Substitutions in an antibody Fv against a Marinobacter antitoxin domain

This site mixes exposed acidic side chains with small hydrophobic patches across helices and loops, so a binder has to cover nonpolar surface without stranding carboxylates away from water. The target is the antitoxin Xre/MbcA/ParS-like toxin-binding domain-containing protein of Marinobacter psychrophilus. Every structure and binding effect here is a computed prediction, not a measurement.

Target: MKQPDKTLGELQADLVAASQQLFEGDLGAADAWLNRPLRAIGYERPVDCMESAESVRKMLDVIGRLEHGVFN

Starting Fv: VH: QVQLVQSGAEVKKPGASVKLSCKASGYTSDLYYIHWVRQAPGQSLEWLGWILIYGGVTQYSQKFQDRVTITRDTSARTSYMELSSLRSGDTAVYFCARSPLGGSSGRLDYWGKGTLVTVSS VL: DIQMTQSPDSLAVSLGERATINCKSSQSVLSRFTGNNYLAWYQQKPGQPPKVLIYWASTRESGVPDRFSASGSGTDFTLTISSLQAADVAVYYCHQQKSLRSTFGQGTKVEIK

The two are predicted to dock like this:
């Protein structure tokens, strides 16, 4: 979910929570995903791009697509 | 090199709150969890919760979720744990410990020395 | 939440003999996504914070003597001290970090017989 007036901190928290939900509460799996290069952000790791609201929104979109069966 | 420095011992009365601090030094990034773990005299380790320093996401023990709050101040590299509605059973040493985010996760690799909290009338 | 049960609660072993500690979880701590078991073992001596010995069920932390070993997967785990030394007198805890709410076992006290 995107909200134009969320702070970067709120977006980062959303991303972490979304990754944990994607992996059904498996914390290690969520952490591993945050460390893997992601095509949607130029094959950079999510953890390396968390200071950019644009990148965090892209990562949230990727999770949304994965949860609904849309492959990127 | 990496150290977790905890605040000093506290003496509190039943019904009060306590807020403890855990300052990290020697780290180059904010990509880690701080866990809070307590141990009553002669008793087992008891996990209270964690905070991911990056982003401030928290998770709490089911037993303590109504009384514990974990926060952080990223600029000070410090995590705080507040326990409210104290009772004599909350007398314990309170530890903070680090778990790295990512591929080497799954362990608490650095521990603070602990802070004794005594709750007495 | 995942419950962690250790056995025995206490154990007395002669110097140089083998000590074996078991840990059982109520749910699997094996991640089907990463293939790792998110199970760690900690040693705690009186007046000290715990110290990690083993993580991912069987990986020895750097600097831990090779007399400490561990095995297991899923729900059943074992820590072994192959030849007990006086310095190994401590309480040992298993701890899972697979789920969002981590949990410790109740601890196993190891003493010299």
């Amino acid at each position: 979910m995107k909200q134009p007036d969320k702070t970067l901190g709120e977006l980062q928290a959303d991303l972490v929570a979304a990754s944990q939900q994607l992996f059904e509460g498996d914390l290690g799996a969520a952490d591993a995903w945050l460390n893997r290069p992601l095509r949607a952000i130029g094959y950079e790791r999510p953890v390396d791009c968390m200071e950019s609201a644009e990148s965090v929104r892209k990562m949230l979109d990727v999770i949304g697509r994965l949860e609904h069966g849309v492959f990127n | 090199q990496v150290q977790l420095v905890q605040s000093g011992a506290e003496v509190k009365k039943p019904g009060a709150s306590v807020k403890l601090s855990c300052k990290a030094s020697g780290y180059t990034s904010d990509l880690y969890y701080i866990h809070w773990v307590r141990q009553a005299p002669g008793q087992s380790l008891e996990w209270l919760g964690w905070i991911l320093i990056y982003g401030g996401v928290t998770q709490y023990s089911q037993k303590f979720q109504d009384r514990v709050t974990i926060t952080r101040d990223t600029s000070a590299r410090t995590s705080y744990m507040e326990l409210s509605s104290l009772r004599s059973g909350d007398t314990a040493v309170y530890f903070c410990a680090r778990s790295p985010l990512g591929g080497s996760s799954g362990r608490l690799d650095y521990w603070g020395k602990g802070t004794l909290v005594t709750v007495s009338s | 939440d995942i419950q962690m049960t250790q056995s025995p609660d206490s154990l007395a072993v002669s110097l140089g003999e083998r000590a074996t500690i078991n840990c059982k979880s109520s749910q699997s701590v094996l991640s089907r996504f990463t293939g790792n078991n998110y199970l760690a073992w900690y040693q705690q001596k009186p007046g000290q914070p715990p110290k990690v010995l083993i993580y991912w069920a069987s990986t020895r932390e750097s600097g831990v003597p090779d007399r400490f070993s561990a095995s297991g997967s899923g729900t059943d785990f074992t820590l072994t001290i192959s030849s007990l030394q006086a310095a190994d007198v401590a309480v040992y805890y298993c701890h899972q970090q697979k789920s969002l709410r981590s949990t410790f076992g109740q601890g196993t006290k190891v003493e010299i017989k």

HC and LC mark residues of the binder's heavy and light chains, and unmarked residues belong to the target. Numbering is sequential along each chain. The starting Fv is the first running best.

Under HC Val57→Tyr + LC Thr34→Ile, the interface is predicted to weaken. In CDR-H2, the tyrosine keeps Val16 but trades Ala13 for Ala17. In CDR-L1, the isoleucine keeps Ala29 and adds Ala32. HC Trp50 comes off Leu27, which may outweigh the gains. Neither substitution is kept.

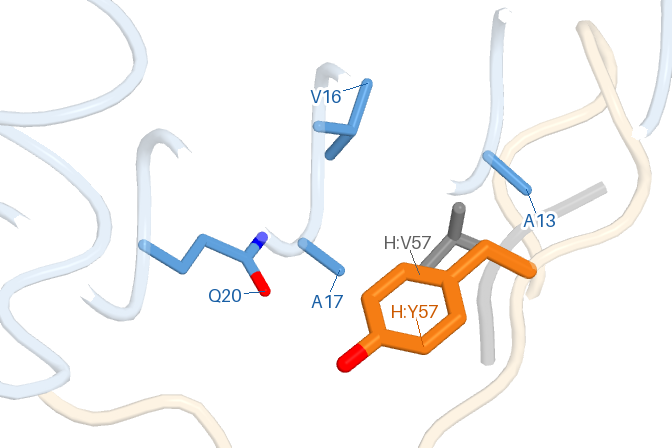
HC Val57→Tyr, with the old side chain in gray, the new in orange, and target Ala13, Val16, Ala17 and Gln20 in blue. Here and below, any dashes link polar atoms that lie close in one sampled model; some don't hold up in repeat predictions, and the text doesn't count them.

For HC Gly55→Ser, predicted affinity is about flat. The glycine only grazes Gly9, Gln12 and Ala13, and the serine does no more with Gln12 and Val16, while HC Leu101 loses Val47. The hydroxyl seems to find no useful partner, and the glycine stays.

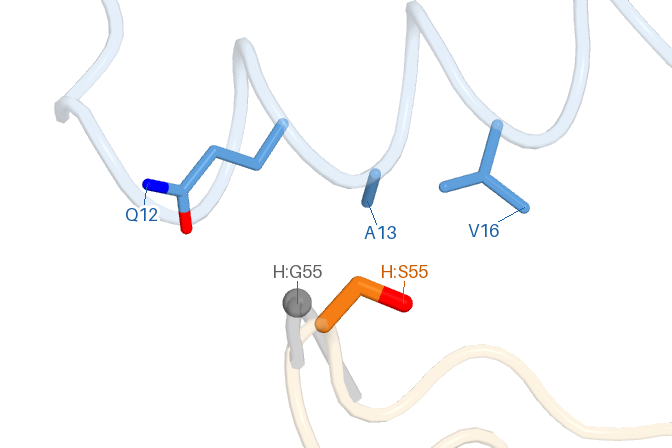
HC Gly55→Ser beside Gln12, Ala13 and Val16.

Grafting HC Ser105→Arg + LC Lys98→Arg onto the running best greatly loosens its predicted grip. The serine in CDR-H3 brushes Asp31, whereas its replacement finds no lasting partner. In CDR-L3, LC Arg98 retains the lysine's packing on Asp26 and backbone hydrogen bond with Leu27, and adds a salt bridge to Asp26. These contacts do not explain the drop, and the pair is discarded.

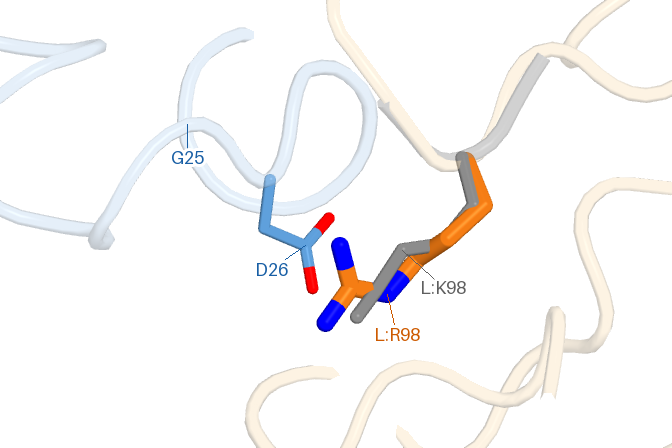
LC Lys98→Arg beside Gly25 and Asp26.

For binding, HC Tyr54→Leu is predicted to be beneficial. The CDR-H2 tyrosine packs against Gln12, Met50 and Glu51 and makes hydrogen bonds there. Leucine keeps only the packing on Gln12 and Met50. Those bonds may barely repay the cost of displacing water, so that a smaller nonpolar group serves better. This design becomes the running best.

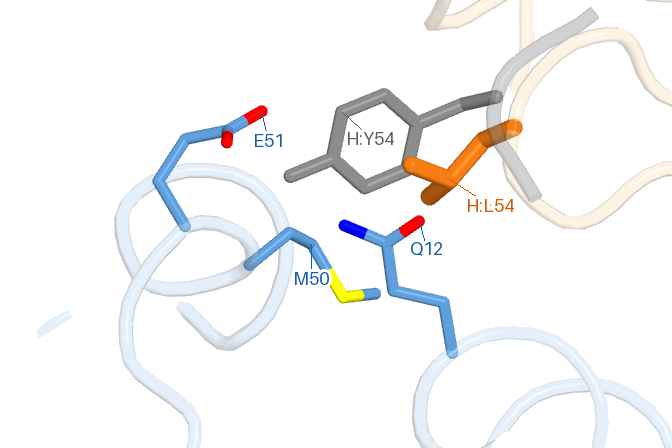
HC Tyr54→Leu with Gln12, Met50 and Glu51.

Under HC Leu101→Val, the modelled interface becomes much weaker. Leucine rests on Asp31 and Val47 from CDR-H3, while valine, one carbon shorter, only skims them. HC Trp50 also loses Leu27 and HC Val57 loses Val16, suggesting that the longer reach helps seat the heavy chain. The leucine stays.

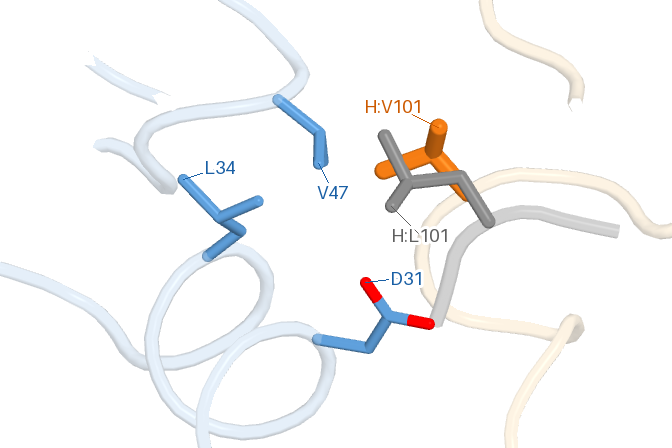
HC Leu101→Val near Asp31, Leu34 and Val47.

For LC Thr34→Tyr + LC Lys98→Arg, predicted affinity is sharply down. The tyrosine lies on Ala32 where threonine meets Ala29. The arginine again pairs with Asp26, but this time the backbone bond to Leu27 is gone. Both designs with LC Arg98 fare poorly, which casts suspicion on it without isolating it. The pair is dropped.

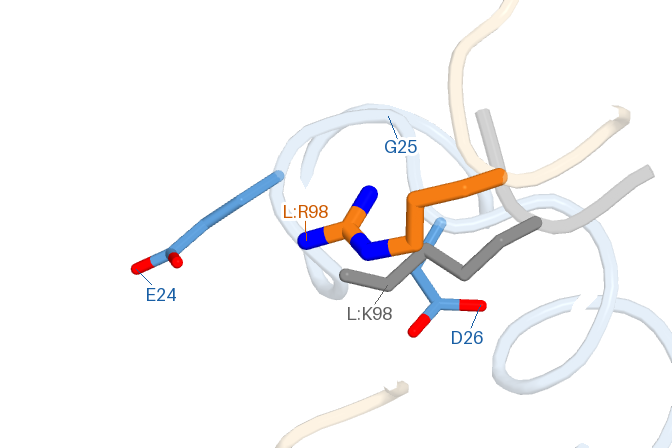
LC Lys98→Arg with Glu24, Gly25 and Asp26.

Grafting HC Tyr32→Lys + LC Leu100→Ala onto the running best is expected to loosen its grip severely. HC position 32 has no stable contact either way. LC Leu100 fits against Gln20, Gly25 and Leu27, while alanine hardly reaches the latter two. Lost packing is the likelier cause, though an indirect effect of the lysine is possible. Neither is retained.

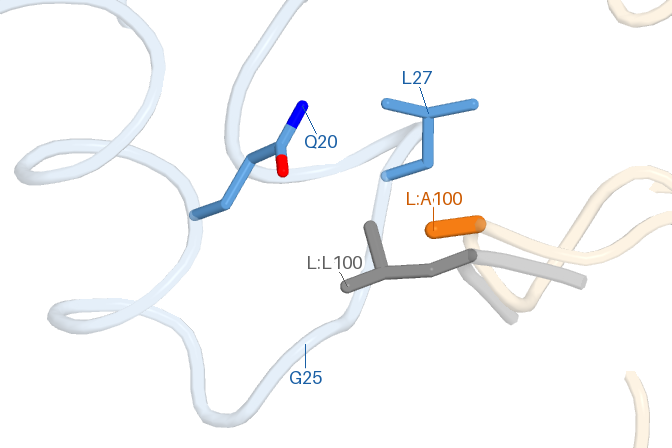
LC Leu100→Ala facing Gln20, Gly25 and Leu27.

For predicted binding, LC Tyr38→Ser + LC Leu100→Tyr is strongly detrimental. Serine gives up the contact with Gly28, and the new tyrosine keeps only Leu27 of the leucine's partners. Both HC Tyr33 and HC Leu101 lose Asp31, and a new backbone bond to it from HC Gly102 apparently cannot compensate. The running best stands.

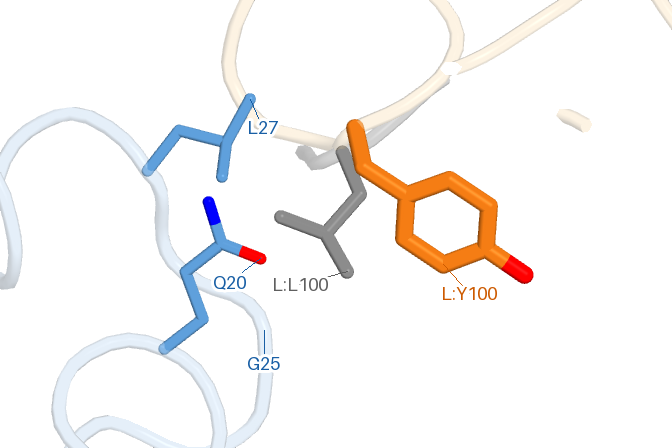
LC Leu100→Tyr facing Gln20, Gly25 and Leu27.

Under HC Tyr33→Phe + LC Tyr38→Leu, the interface is predicted to become far weaker. Phenylalanine lacks the hydroxyl with which HC Tyr33 can bond to Asp31, and leucine replaces the ring lying on Gly28. Either loss could matter, but the complex cannot be placed reliably, so the new contacts are unknown. Both tyrosines stay.

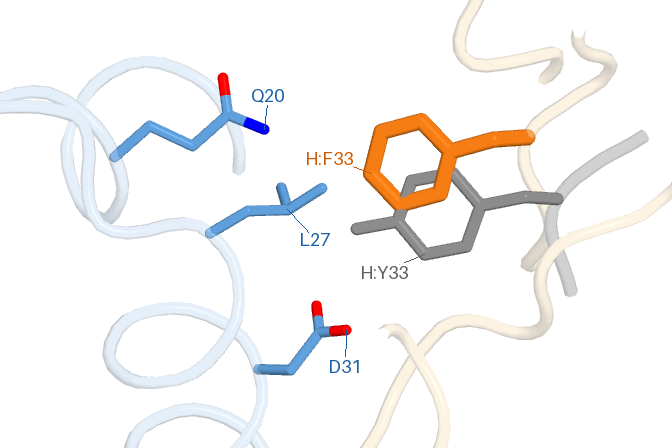
HC Tyr33→Phe with Gln20, Leu27 and Asp31.

For HC Tyr33→Leu + LC Leu100→Val, computed affinity is far down. HC Leu33 loses Asp31 and scarcely meets Leu27, and the valine holds only Gly25. With HC Trp50 also withdrawn, Leu27 loses much of its cover. CDR-H3 gains hydrogen bonds to Asp31, but these seem a poor exchange, and the design is set aside.

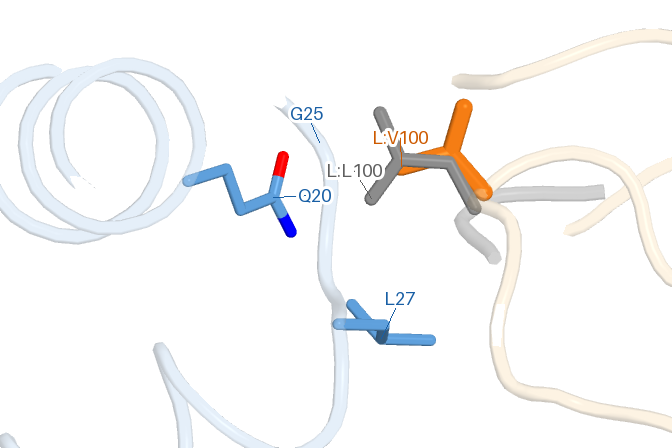
LC Leu100→Val beside Gln20, Gly25 and Leu27.

Grafting LC Ser31→Glu onto the running best loosens its modelled grip. The serine hydrogen-bonds to Asp26. Glutamate instead lies against Ala32 in a shifted pose that also rearranges the heavy chain's packing. Losing the bond and bringing an acid toward Asp26 plausibly drives the shift. The serine is kept.

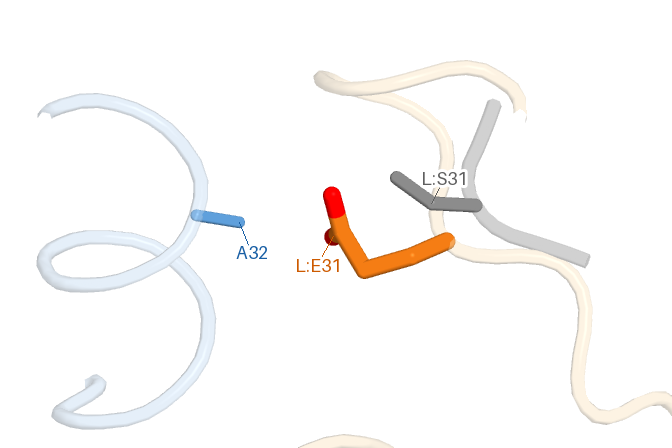
LC Ser31→Glu near Ala32, with the old binder laid onto the new pose.

For binding, HC Gly55→Gln + LC Leu100→Val is predicted to be highly detrimental. Where glycine makes only glancing contacts, glutamine reaches Met50, but HC Leu54 loses that same residue. The valine keeps Gln20 and Leu27 but not Gly25, and HC Trp50 and HC Leu101 lose Leu27 and Val47, respectively. The net loss of packing may explain the result. Neither substitution carries forward.

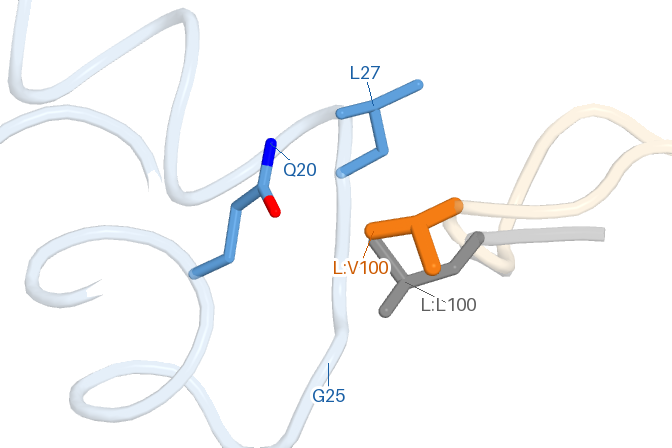
LC Leu100→Val with Gln20, Gly25 and Leu27.

Under HC Gly102→Asn + HC Gly106→Arg, the predicted interface becomes stronger. Both CDR-H3 glycines have little or no contact. The asparagine now hydrogen-bonds to Arg45, and the arginine lies along Leu27 and Gly28 and forms a salt bridge with Asp31. The backbones of HC Leu101 and HC Gly103 also bond to Asn35. The loop seems to gain complementary partners without sacrificing existing ones, though the credit cannot be divided. This design becomes the running best.

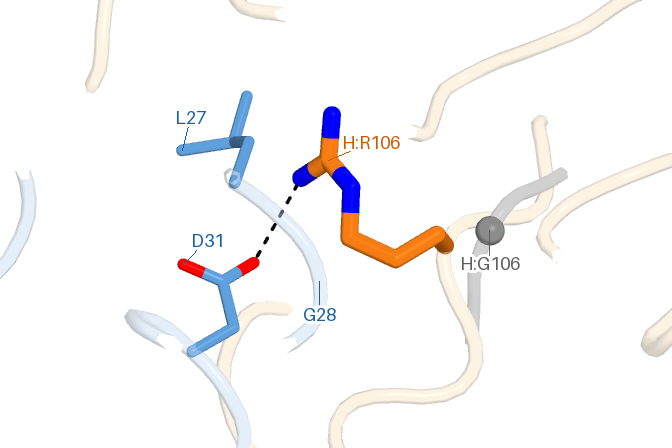
HC Gly106→Arg with Leu27, Gly28 and Asp31.

For LC Ser31→Lys, predicted affinity is steeply down. Lysine might seem a match for the serine's partner Asp26, but no trustworthy pose emerges to show its contacts. Since glutamate also does worse, the position probably needs a small hydrogen-bonding group more than a charge. The serine remains.

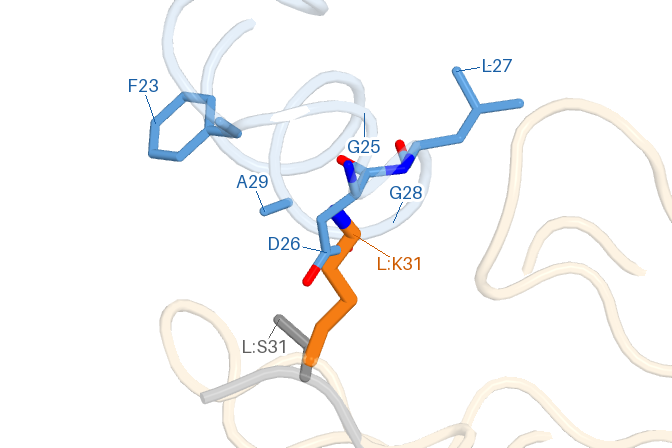
LC Ser31→Lys laid onto the earlier design's pose, near Phe23, Asp26 and Ala29.

Grafting LC Arg32→Lys onto the running best leaves its predicted grip essentially unchanged. Both side chains form a salt bridge with Glu24, so either cation appears to serve. The arginine stays.

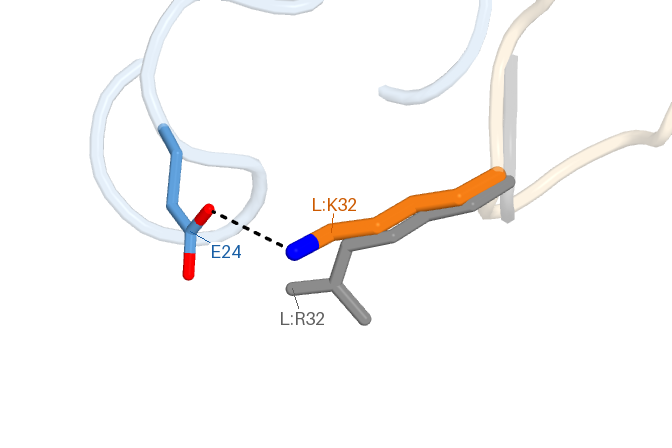
LC Arg32→Lys beside Glu24.

For modelled binding, HC Leu54→Ile + HC Ser104→Gly is beneficial. Isoleucine covers Gln12 and Met50 as leucine does. Glycine gives up the serine's packing on Asp31 and Ala32, and only skirts Asp31 and Asn35. The contacts do not account for the gain, though a better fit or a more relaxed loop could. Both substitutions are kept.

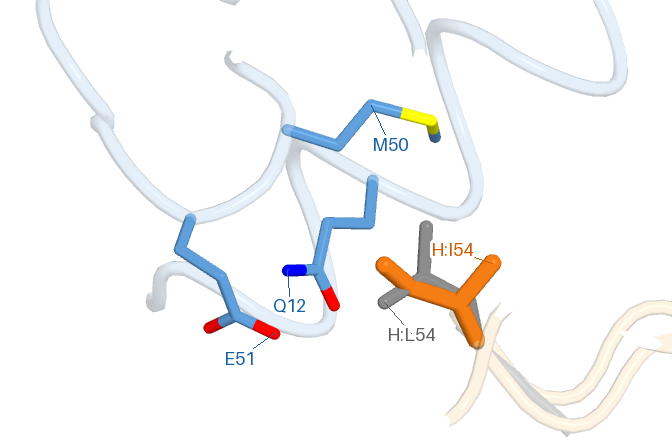
HC Leu54→Ile with Gln12, Met50 and Glu51.

The overall best design carries HC Tyr54→Ile + HC Gly102→Asn + HC Ser104→Gly + HC Gly106→Arg, with the light chain unchanged. It is predicted to bind far better than the start, through a confidently modelled interface.

Final Fv: VH: QVQLVQSGAEVKKPGASVKLSCKASGYTSDLYYIHWVRQAPGQSLEWLGWILIIGGVTQYSQKFQDRVTITRDTSARTSYMELSSLRSGDTAVYFCARSPLNGGSRRLDYWGKGTLVTVSS VL: DIQMTQSPDSLAVSLGERATINCKSSQSVLSRFTGNNYLAWYQQKPGQPPKVLIYWASTRESGVPDRFSASGSGTDFTLTISSLQAADVAVYYCHQQKSLRSTFGQGTKVEIK

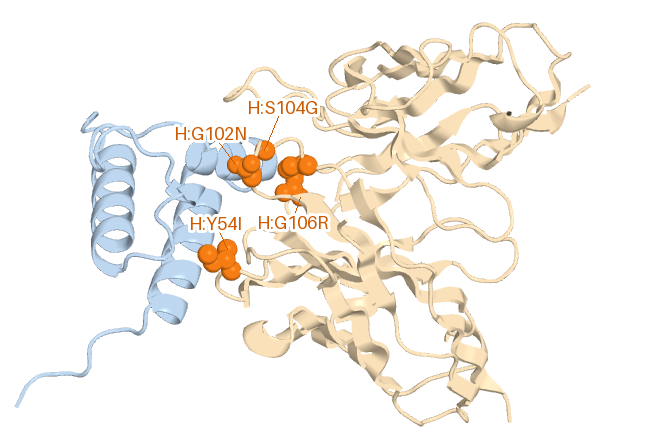
The whole final complex, with the target in pale blue, the binder in pale orange, and side chains that differ from the start as orange spheres.

The predictions favor a binder that surrounds Leu27 with nonpolar surface and gives the nearby acids suitable partners. HC Trp50 and LC Leu100 cover Leu27, with LC Tyr38 alongside on Gly28. Asp31 takes a hydrogen bond from HC Tyr33 and a salt bridge from HC Arg106, Asp26 takes the small hydroxyl of LC Ser31, and Glu24 accepts arginine or lysine at LC position 32. Around this core, the predictions favor a branched aliphatic residue at HC position 54, leucine's reach at HC position 101, and a CDR-H3 that bonds to Asn35 and Arg45.

They disfavor a long charged side chain at LC position 31 and shortening HC Leu101. Designs that replace LC Leu100, LC Lys98, LC Tyr38 or HC Tyr33 all fall far in predicted binding, although each of those substitutions comes paired with another. New polar contacts look most useful when the existing packing survives, and an added salt bridge is no guarantee of a predicted gain.